Student: The target is a halobacterial output domain-containing protein from the archaeon Halosimplex pelagicum, possibly just one domain of it. Target sequence: MDGLSQECVAVRRTYDSTATNPSIAVLEALADIKNKRPEELSGPNQPRLYDKVDTDALDQLLTDSEDLTVSFQFEQYRIRVTERELTVTLE
The binder is a nanobody, numbered here simply by position along the chain. Starting binder sequence: QVQLVESGGGLVQPGGRLRLSCAASGFSLRRAEVQWYRQSPGTERELVAAIIVRYGIPDYGDSVKGRFTISRDNAKTTVYLEMNSLKPEDTATYYCSAKQGGRTYWGRGTQVTVSS

The two are predicted to dock like this:
């Protein structure tokens, strides 16, 4: 257990939620951090974003709102996403 | 005019196979997540399979995993559901949906009946 870890920003980027669903933008960012293609993240024995987060709900919330930030944990990453920005930090 | 049209349903014996198609007209599915749902009378609509069309990343409901395969064509205008080892409990109306940009498009459904 590491309650003393400092956050380190691995990715900070903007995106267009009318062109790319927020959940897919998050998937693309995670692929970049892992130096993989997005389709390589869905193999056996890998935790999937879709198992941890209701991506339909995420996408619907963020495409309807300008002032909403959704924050959640996935693996060692803290993900913060809005309708136009996302940040992935290491704990 | 934006439309999703399902096809490929029908009557088949247990253990049989069918291939469903979900064809888009008036738009591309390239940036969409496409989902197949099914519903029998008196039940809740059940997610069967999904695909992130751009990357070809599939997901499956537990009841169909290993038996069904979701895919798309190279032009990304059609998504397929290959159904193998069909069982009577797979009998339902199957619907496809496409989700992109905060909008969800639905097809009208195609009937699949698995019966002796």
């Amino acid at each position: 257990m590491d309650g003393l870890s400092q956050e380190c920003v691995a990715v900070r980027r903007t995106y267009d939620s009318t062109a790319t669903n927020p959940s897919i933008a998050v998937l693309e960012a995670l692929a970049d951090i892992k130096n993989k293609r997005p389709e390589e993240l869905s193999g056996p024995n890998q935790p999937r974003l879709y198992d941890k987060v209701d991506t339909d709900a995420l996408d619907q919330l963020l495409t309807d709102s300008e002032d909403l930030t959704v924050s959640f944990q996935f693996e060692q990453y803290r993900i913060r996403v809005t309708e136009r920005e996302l940040t992935v930090t290491l704990e | 005019q934006v439309q999703l049209v399902e096809s490929g349903g029908g009557l088949v014996q247990p253990g049989g196979r069918l291939r469903l198609s979900c064809a888009a007209s008036g738009f591309s599915l390239r940036r969409a997540e496409v989902q197949w749902y099914r519903q029998s009378p008196g039940t809740e609509r059940e997610l069967v399979a999904a695909i992130i069309v751009r990357y070809g990343i599939p997901d499956y409901g537990d009841s169909v995993k290993g038996r069904f395969t979701i895919s798309r064509d190279n032009a990304k205008t059609t998504v397929y559901l290959e159904m193998n080892s069909l069982k009577p409990e797979d009998t339902a109306t199957y619907y496809c949906s496409a989700k992109q940009g905060g909008r969800t498009y639905w097809g009208r459904g195609t009937q699949v009946t698995v019966s002796s």
What does the site on the target look like?

Tutor: It combines a loop, Ser17 to Asn21, with nearby helical surface. Ile24 and Tyr50 offer greasy and aromatic surface, Glu28 sits near Pro38 and Glu39, and Asp56 and Asp59 make an acidic patch. In the starting model, the binder's CDR2 covers the Ile24, Glu28 and Pro38 side, while CDR3 reaches Asn21 and the acidic patch. All of this is modelled, poses and binding outcomes alike; nothing here was measured, and any of it could be mistaken.

Student: The starting design is the current lead, then. What is the impact on binding strength of Lys99→Tyr/Gly101→Leu, both in CDR3?

Tutor: Predicted binding strength decreases greatly, so the lead stays. Lys99 forms salt bridges with the target's Asp56 and Asp59, and its backbone hydrogen-bonds to Asn21, as does that of Gly101. The variant has no reliable modelled pose, so its new contacts are unknown. Losing the positive charge probably hurts, but the pair can't be separated.

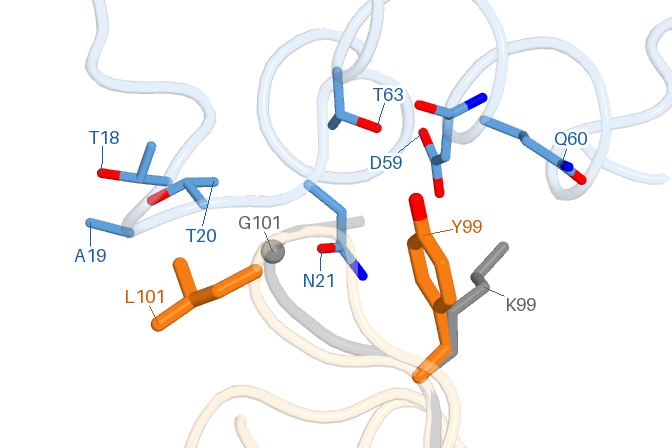
Lys99→Tyr and Gly101→Leu laid onto the earlier pose, near target residues Asn21 and Asp59; old side chains are gray, new ones orange and the target's residues blue. Here and below, any dashes link polar atoms that lie close in one sampled model; some don't hold up in repeat predictions, and the text doesn't count them.

Student: What happens to binding if we go with Ile52→Val/Lys99→Tyr, in CDR2 and CDR3?

Tutor: It gets much weaker, by prediction, and the lead is unchanged. Ile52 packs against the target's Ile24 and Tyr50, while Lys99 pairs with the two aspartates. The model can't place the variant with confidence. Tyrosine carries no positive charge for the acidic patch, and valine is smaller than isoleucine; either might matter, and this design doesn't say which.

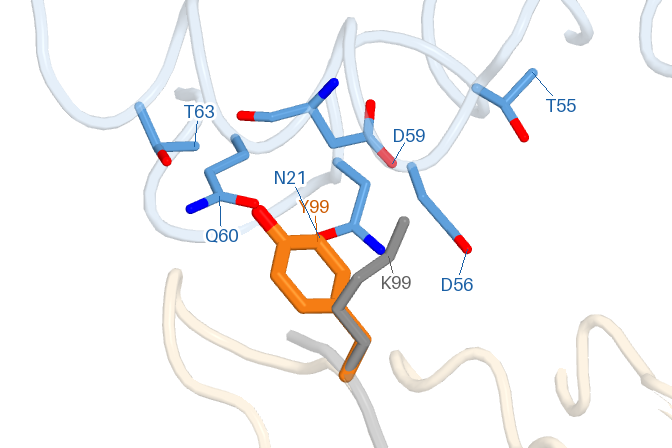
Lys99→Tyr laid onto the earlier pose, near target residues Asn21, Asp56 and Asp59.

Student: Would the Gly101→Ala variant outcompete the current lead?

Tutor: Plausibly not; it is predicted to lose, though not by the widest of margins. The lead keeps Gly101, whose backbone hydrogen-bonds to the target's Asn21. Alanine adds only a methyl group, so perhaps there is little room for a side chain here. With no trustworthy pose for the variant, that remains a guess.

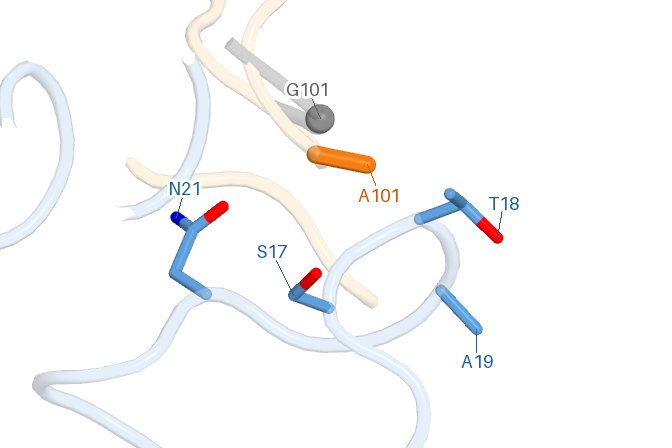
Gly101→Ala in CDR3, near target residues Ser17, Ala19 and Asn21.

Student: What is the impact of Ile57→Leu, in CDR2?

Tutor: Predicted binding strength decreases clearly, and isoleucine stays. Ile57 packs against the target's Pro38 and Glu39. Leucine is just as greasy and about the same size, so the likeliest difference is its shape. The variant's own contacts can't be read with confidence, so the contacts don't really settle the matter.

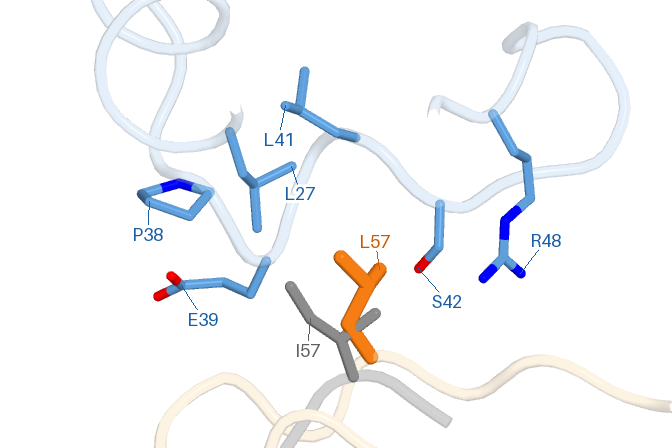
Ile57→Leu, near target residues Pro38 and Glu39.

Student: What happens if we go with Glu33→His/Tyr55→Ile, in CDR1 and CDR2?

Tutor: Binding gets much weaker in the prediction, so neither replacement is kept. Glu33 is an odd residue to find here: its negative charge lies close to the target's Asp56 and Asp59. Tyr55 hydrogen-bonds to Glu28 and packs on Glu28 and Pro38. Isoleucine can't make that side-chain hydrogen bond, which may explain the loss. Any effect of histidine is hidden, since the two changed together and the pose is uncertain.

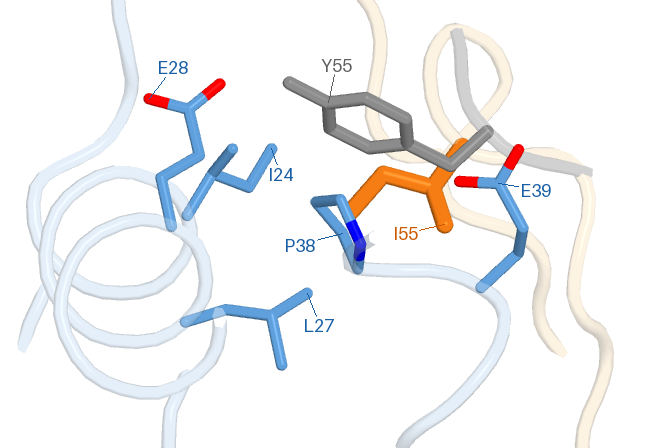
Tyr55→Ile laid onto the earlier pose, near target residues Glu28 and Pro38.

Student: Would Tyr55→Leu, on its own, outcompete the current lead?

Tutor: Plausibly no; it is predicted to lose by a wide margin, and Tyr55 remains. Here the position is tested alone. Leucine is greasy but has neither the ring nor the hydroxyl that tyrosine offers to Glu28 and Pro38. Losing one or both is a reasonable explanation, although the variant's pose is unreliable.

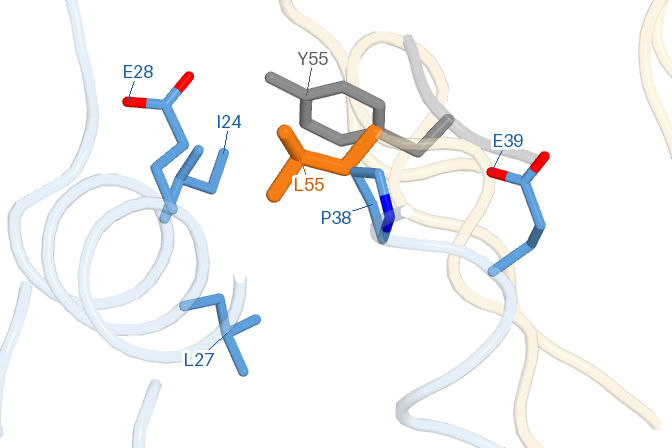
Tyr55→Leu, near target residues Glu28 and Pro38.

Student: What is the impact of Tyr55→Ser/Lys99→Leu?

Tutor: Predicted binding strength drops sharply, and the lead stands. Serine keeps a hydroxyl but gives up the ring that packs on Glu28 and Pro38. Leucine gives up the charge that Lys99 brings to Asp56 and Asp59. Both losses are plausible causes, but the model gives no dependable pose and no way to divide the blame.

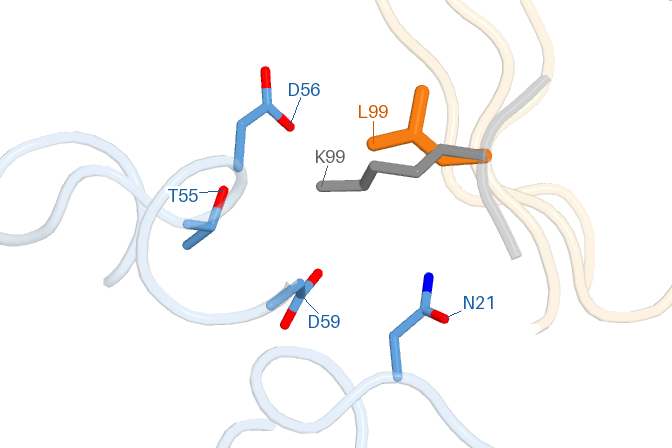
Lys99→Leu laid onto the earlier pose, near target residues Asn21, Asp56 and Asp59.

Student: What happens with Ile52→Met/Tyr55→Ile, both in CDR2?

Tutor: Binding becomes far weaker, according to the prediction, so both original residues stay. Ile52 contacts Ile24 and Tyr50 on the target, and Tyr55 contacts Glu28 and Pro38. Tyr55→Ile again removes the hydroxyl and the ring, which probably costs something. Methionine's share can't be told from this pair, whose pose is unsettled.

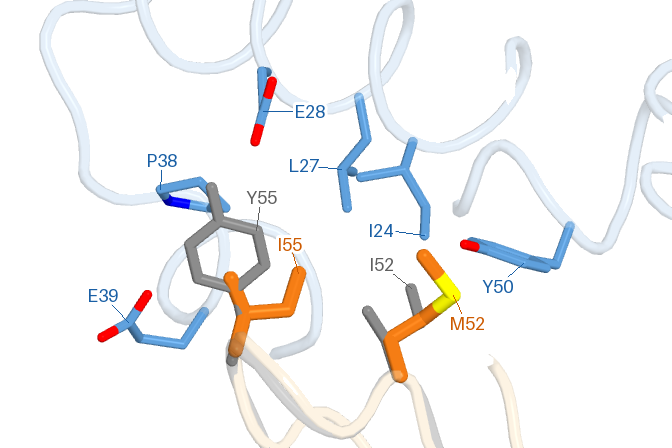
Ile52→Met and Tyr55→Ile laid onto the earlier pose, near target residues Ile24, Glu28, Pro38 and Tyr50.

Student: Would Ile52→Leu outcompete the current lead?

Tutor: Plausibly it would lose, and heavily, so isoleucine is retained. Leucine has the same greasy character and nearly the same size, which suggests that the pocket side formed by the target's Ile24 and Tyr50 is sensitive to side-chain shape. That is an inference, because the variant's contacts aren't confidently modelled.

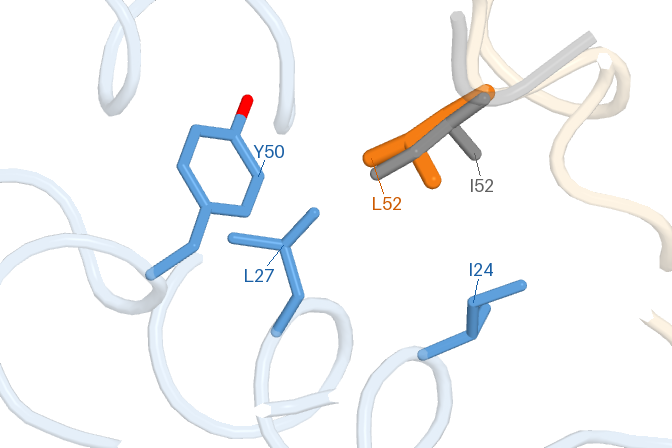
Ile52→Leu, near target residues Ile24 and Tyr50.

Student: And the impact of Ile52→Val by itself?

Tutor: Predicted binding strength again decreases greatly, with no change to the lead. Valine is greasy too but one carbon smaller, so it may fill the space beside Ile24 and Tyr50 less well. This also sheds light on the earlier Ile52→Val/Lys99→Tyr design: the valine alone is predicted to be very costly, so that design says little about Lys99.

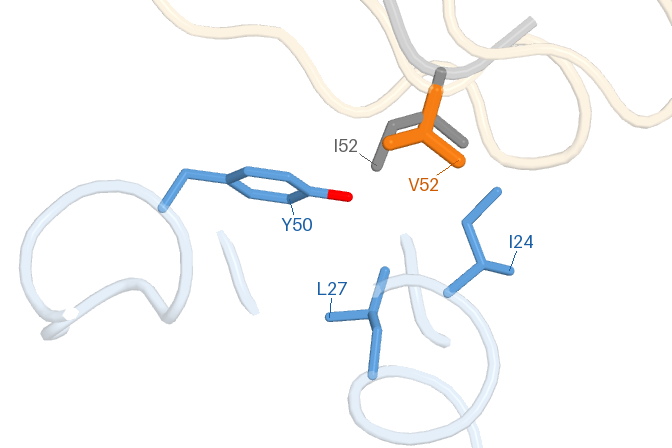
Ile52→Val, near target residues Ile24 and Tyr50.

Student: What happens if we go with Thr104→Arg, in CDR3?

Tutor: Binding improves, by prediction, and Arg104 joins the current lead. Thr104 has no steady contact with the target. Arginine forms a salt bridge with the target's Asp56, and a positive charge facing an acidic patch is the likely reason for the gain.

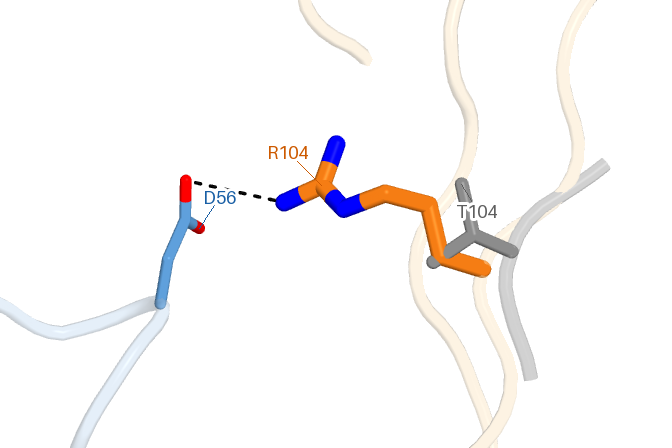
Thr104→Arg, near target residue Asp56.

Student: From that new lead, would Glu33→Leu/Tyr55→Pro outcompete it?

Tutor: Plausibly not; a large loss is predicted, and the lead holds. Leucine removes Glu33's negative charge near the target's Asp59, which might have been expected to help. Proline, however, lacks the hydroxyl and aromatic ring that Tyr55 uses against Glu28, Pro38 and Glu39. That may outweigh any relief, but the pair was not split and its pose is unclear.

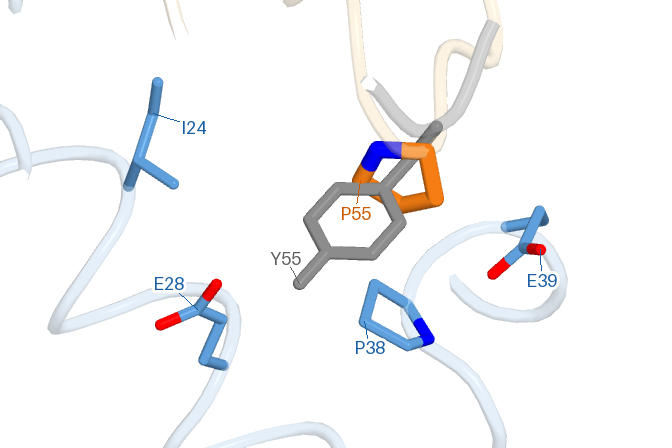
Tyr55→Pro laid onto the earlier pose, near target residues Glu28, Pro38 and Glu39.

Student: What is the impact of Gly102→Leu, in CDR3?

Tutor: Predicted binding strength increases, and Leu102 is carried forward. Gly102 makes only slight contact with the target's Ser17, Asn21 and Thr63. Leu102 packs on Thr63, and a backbone-to-backbone hydrogen bond with Ser17 appears. The added greasy surface probably helps.

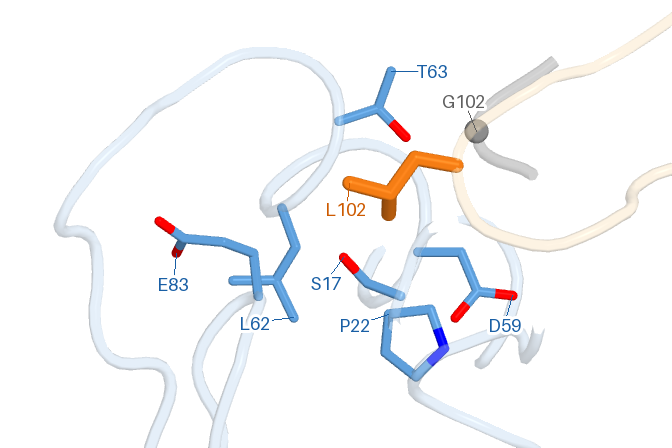
Gly102→Leu, near target residues Ser17, Leu62 and Thr63.

Student: What happens with Arg31→Gly/Tyr55→Pro, in CDR1 and CDR2?

Tutor: Binding gets far weaker in the prediction, and the lead is untouched. Arg31 only grazes Ala19, Thr20 and Asn21 at this stage, whereas Tyr55 holds Glu28, Pro38 and Glu39. Losing tyrosine's ring and hydroxyl looks the likelier problem, but with both changed and no firm pose, glycine may contribute.

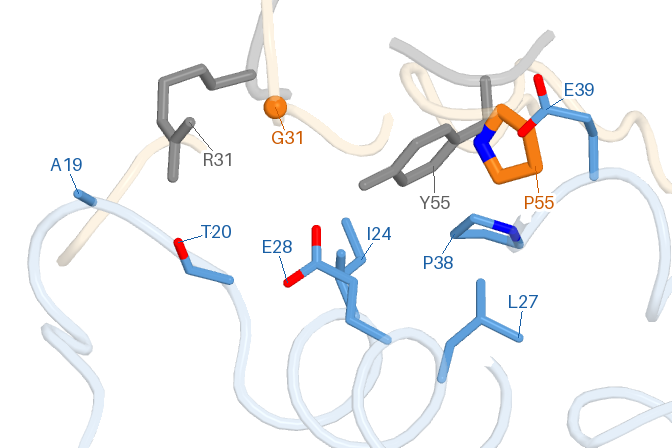
Arg31→Gly and Tyr55→Pro laid onto the earlier pose, near target residues Thr20, Glu28 and Pro38.

Student: Would Leu29→Phe/Asp59→Tyr outcompete the current lead? I mean the binder's own Asp59, in CDR2.

Tutor: Plausibly yes; it is predicted to do better, and both replacements are adopted. The binder's Asp59 has a salt bridge with the target's Arg48 but also sits near the like-charged Asp51. Tyr59 trades these for packing on Gln46 and Tyr50. Elsewhere, Ile57 gains packing on Pro47, Lys65 packs on Asn45, and Gln100 hydrogen-bonds to the backbone of Thr18, while Pro58 loses a backbone hydrogen bond to Arg48. The aromatic surface of Tyr59 may well help. Position 29, in CDR1, has no steady target contact before or after, so Phe29's part is unknown.

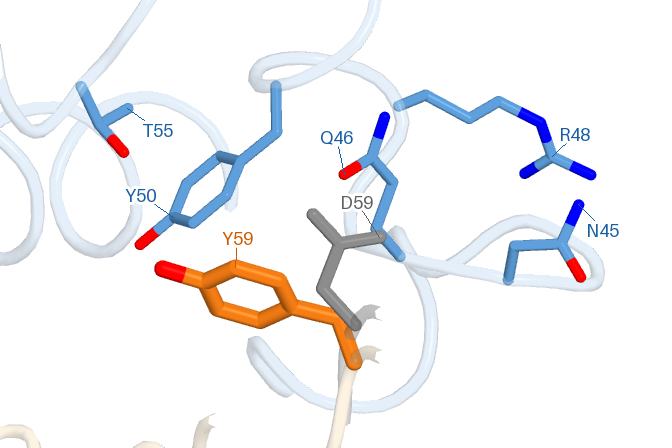
The binder's Asp59→Tyr, near target residues Gln46, Arg48 and Tyr50.

Student: What is the impact of Arg54→Pro/Gln100→His, in CDR2 and CDR3?

Tutor: Predicted binding strength increases, so both enter the lead. Arg54 scarcely meets Glu28, and Pro54 has no steady contact. Gln100's side chain hydrogen-bonds to the backbone of Thr18 and Ala19; His100 keeps the bond to Ala19 and also packs on it. That packing could favor histidine, but proline's contribution isn't isolated.

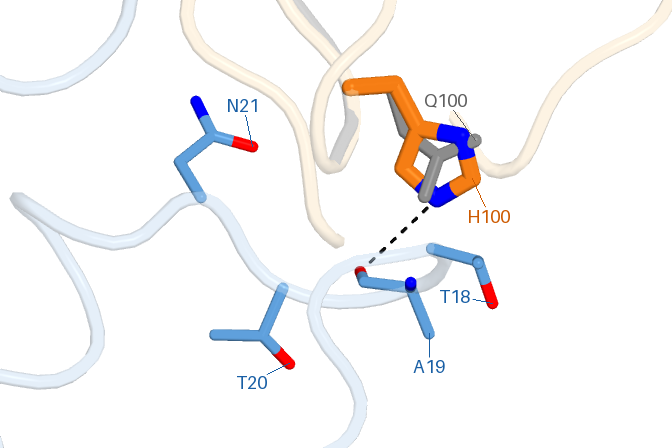
Gln100→His, near target residues Thr18 and Ala19.

Student: What happens if we go with Tyr55→Phe?

Tutor: Binding gets much weaker, by prediction, and tyrosine stays. This is the most telling test of the position: phenylalanine keeps the aromatic ring and loses only the hydroxyl. The hydrogen bond to Glu28 therefore seems to matter a great deal, though the variant's pose is not dependable.

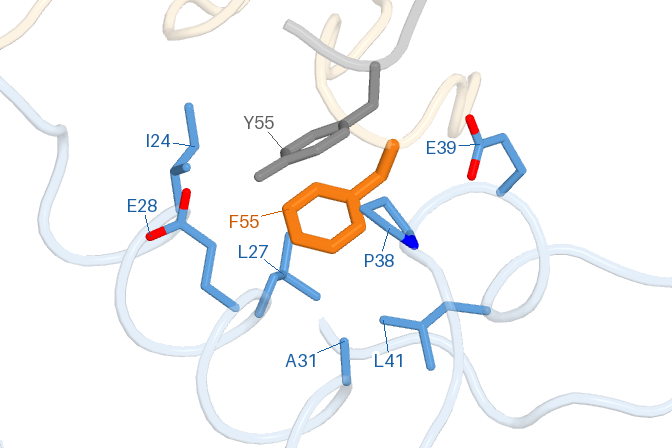
Tyr55→Phe, near target residues Glu28 and Pro38.

Student: Would Tyr59→Met outcompete the current lead?

Tutor: Plausibly not; the two look evenly matched in the prediction, so the lead keeps Tyr59. Methionine still packs on Tyr50 but no longer on Gln46, and Glu33 comes near the target's Asp59, like charge to like. Apparently a sizeable greasy side chain can serve here without being aromatic.

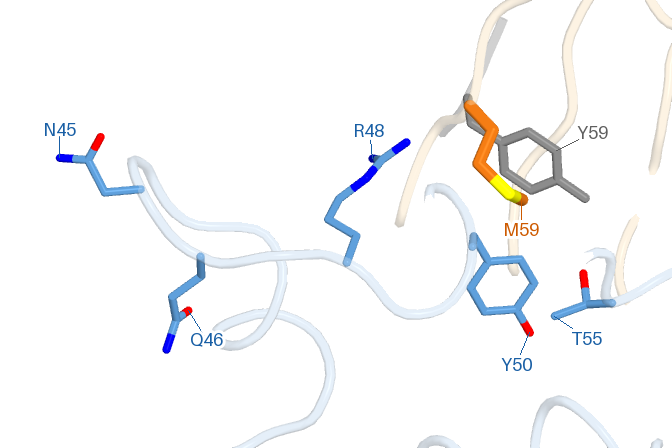
Tyr59→Met, near target residues Gln46 and Tyr50.

Student: So which design comes out on top, and what does this target want from a binder?

Tutor: The best is the lead with Phe29, Pro54, Tyr59, His100, Leu102 and Arg104, predicted to bind far better than the start. Final binder sequence: QVQLVESGGGLVQPGGRLRLSCAASGFSFRRAEVQWYRQSPGTERELVAAIIVPYGIPYYGDSVKGRFTISRDNAKTTVYLEMNSLKPEDTATYYCSAKHGLRRYWGRGTQVTVSS

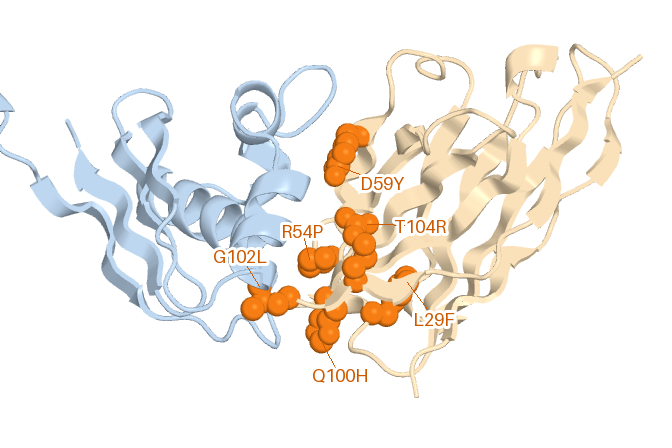
The whole final complex, target pale blue and binder pale orange, with the side chains that differ from the start as orange spheres.

Student: And the lessons?

Tutor: The predictions favor keeping CDR2's core. Position 55 wants tyrosine, with both ring and hydroxyl, against Glu28 and Pro38; every substitute tried fares far worse, including phenylalanine alone. Position 52 wants isoleucine against Ile24 and Tyr50, since even leucine and valine lose heavily. Position 57 also prefers isoleucine to leucine. Position 59 suits a large tyrosine or methionine, although the gain over aspartate came together with Phe29.

In CDR3, positive charge suits the acidic patch. Arg104 earns its place alone, through Asp56. Lys99 bridges Asp56 and Asp59, and losing it is best avoided, though it was never replaced by itself. Position 101 favors glycine over alanine, 102 welcomes leucine, and histidine at 100 looks good beside Ala19, with the doubt that Pro54 arrived alongside it. Glu33 still sits near Asp56, but its replacements were tried only with changes at Tyr55, so whether it should go remains open.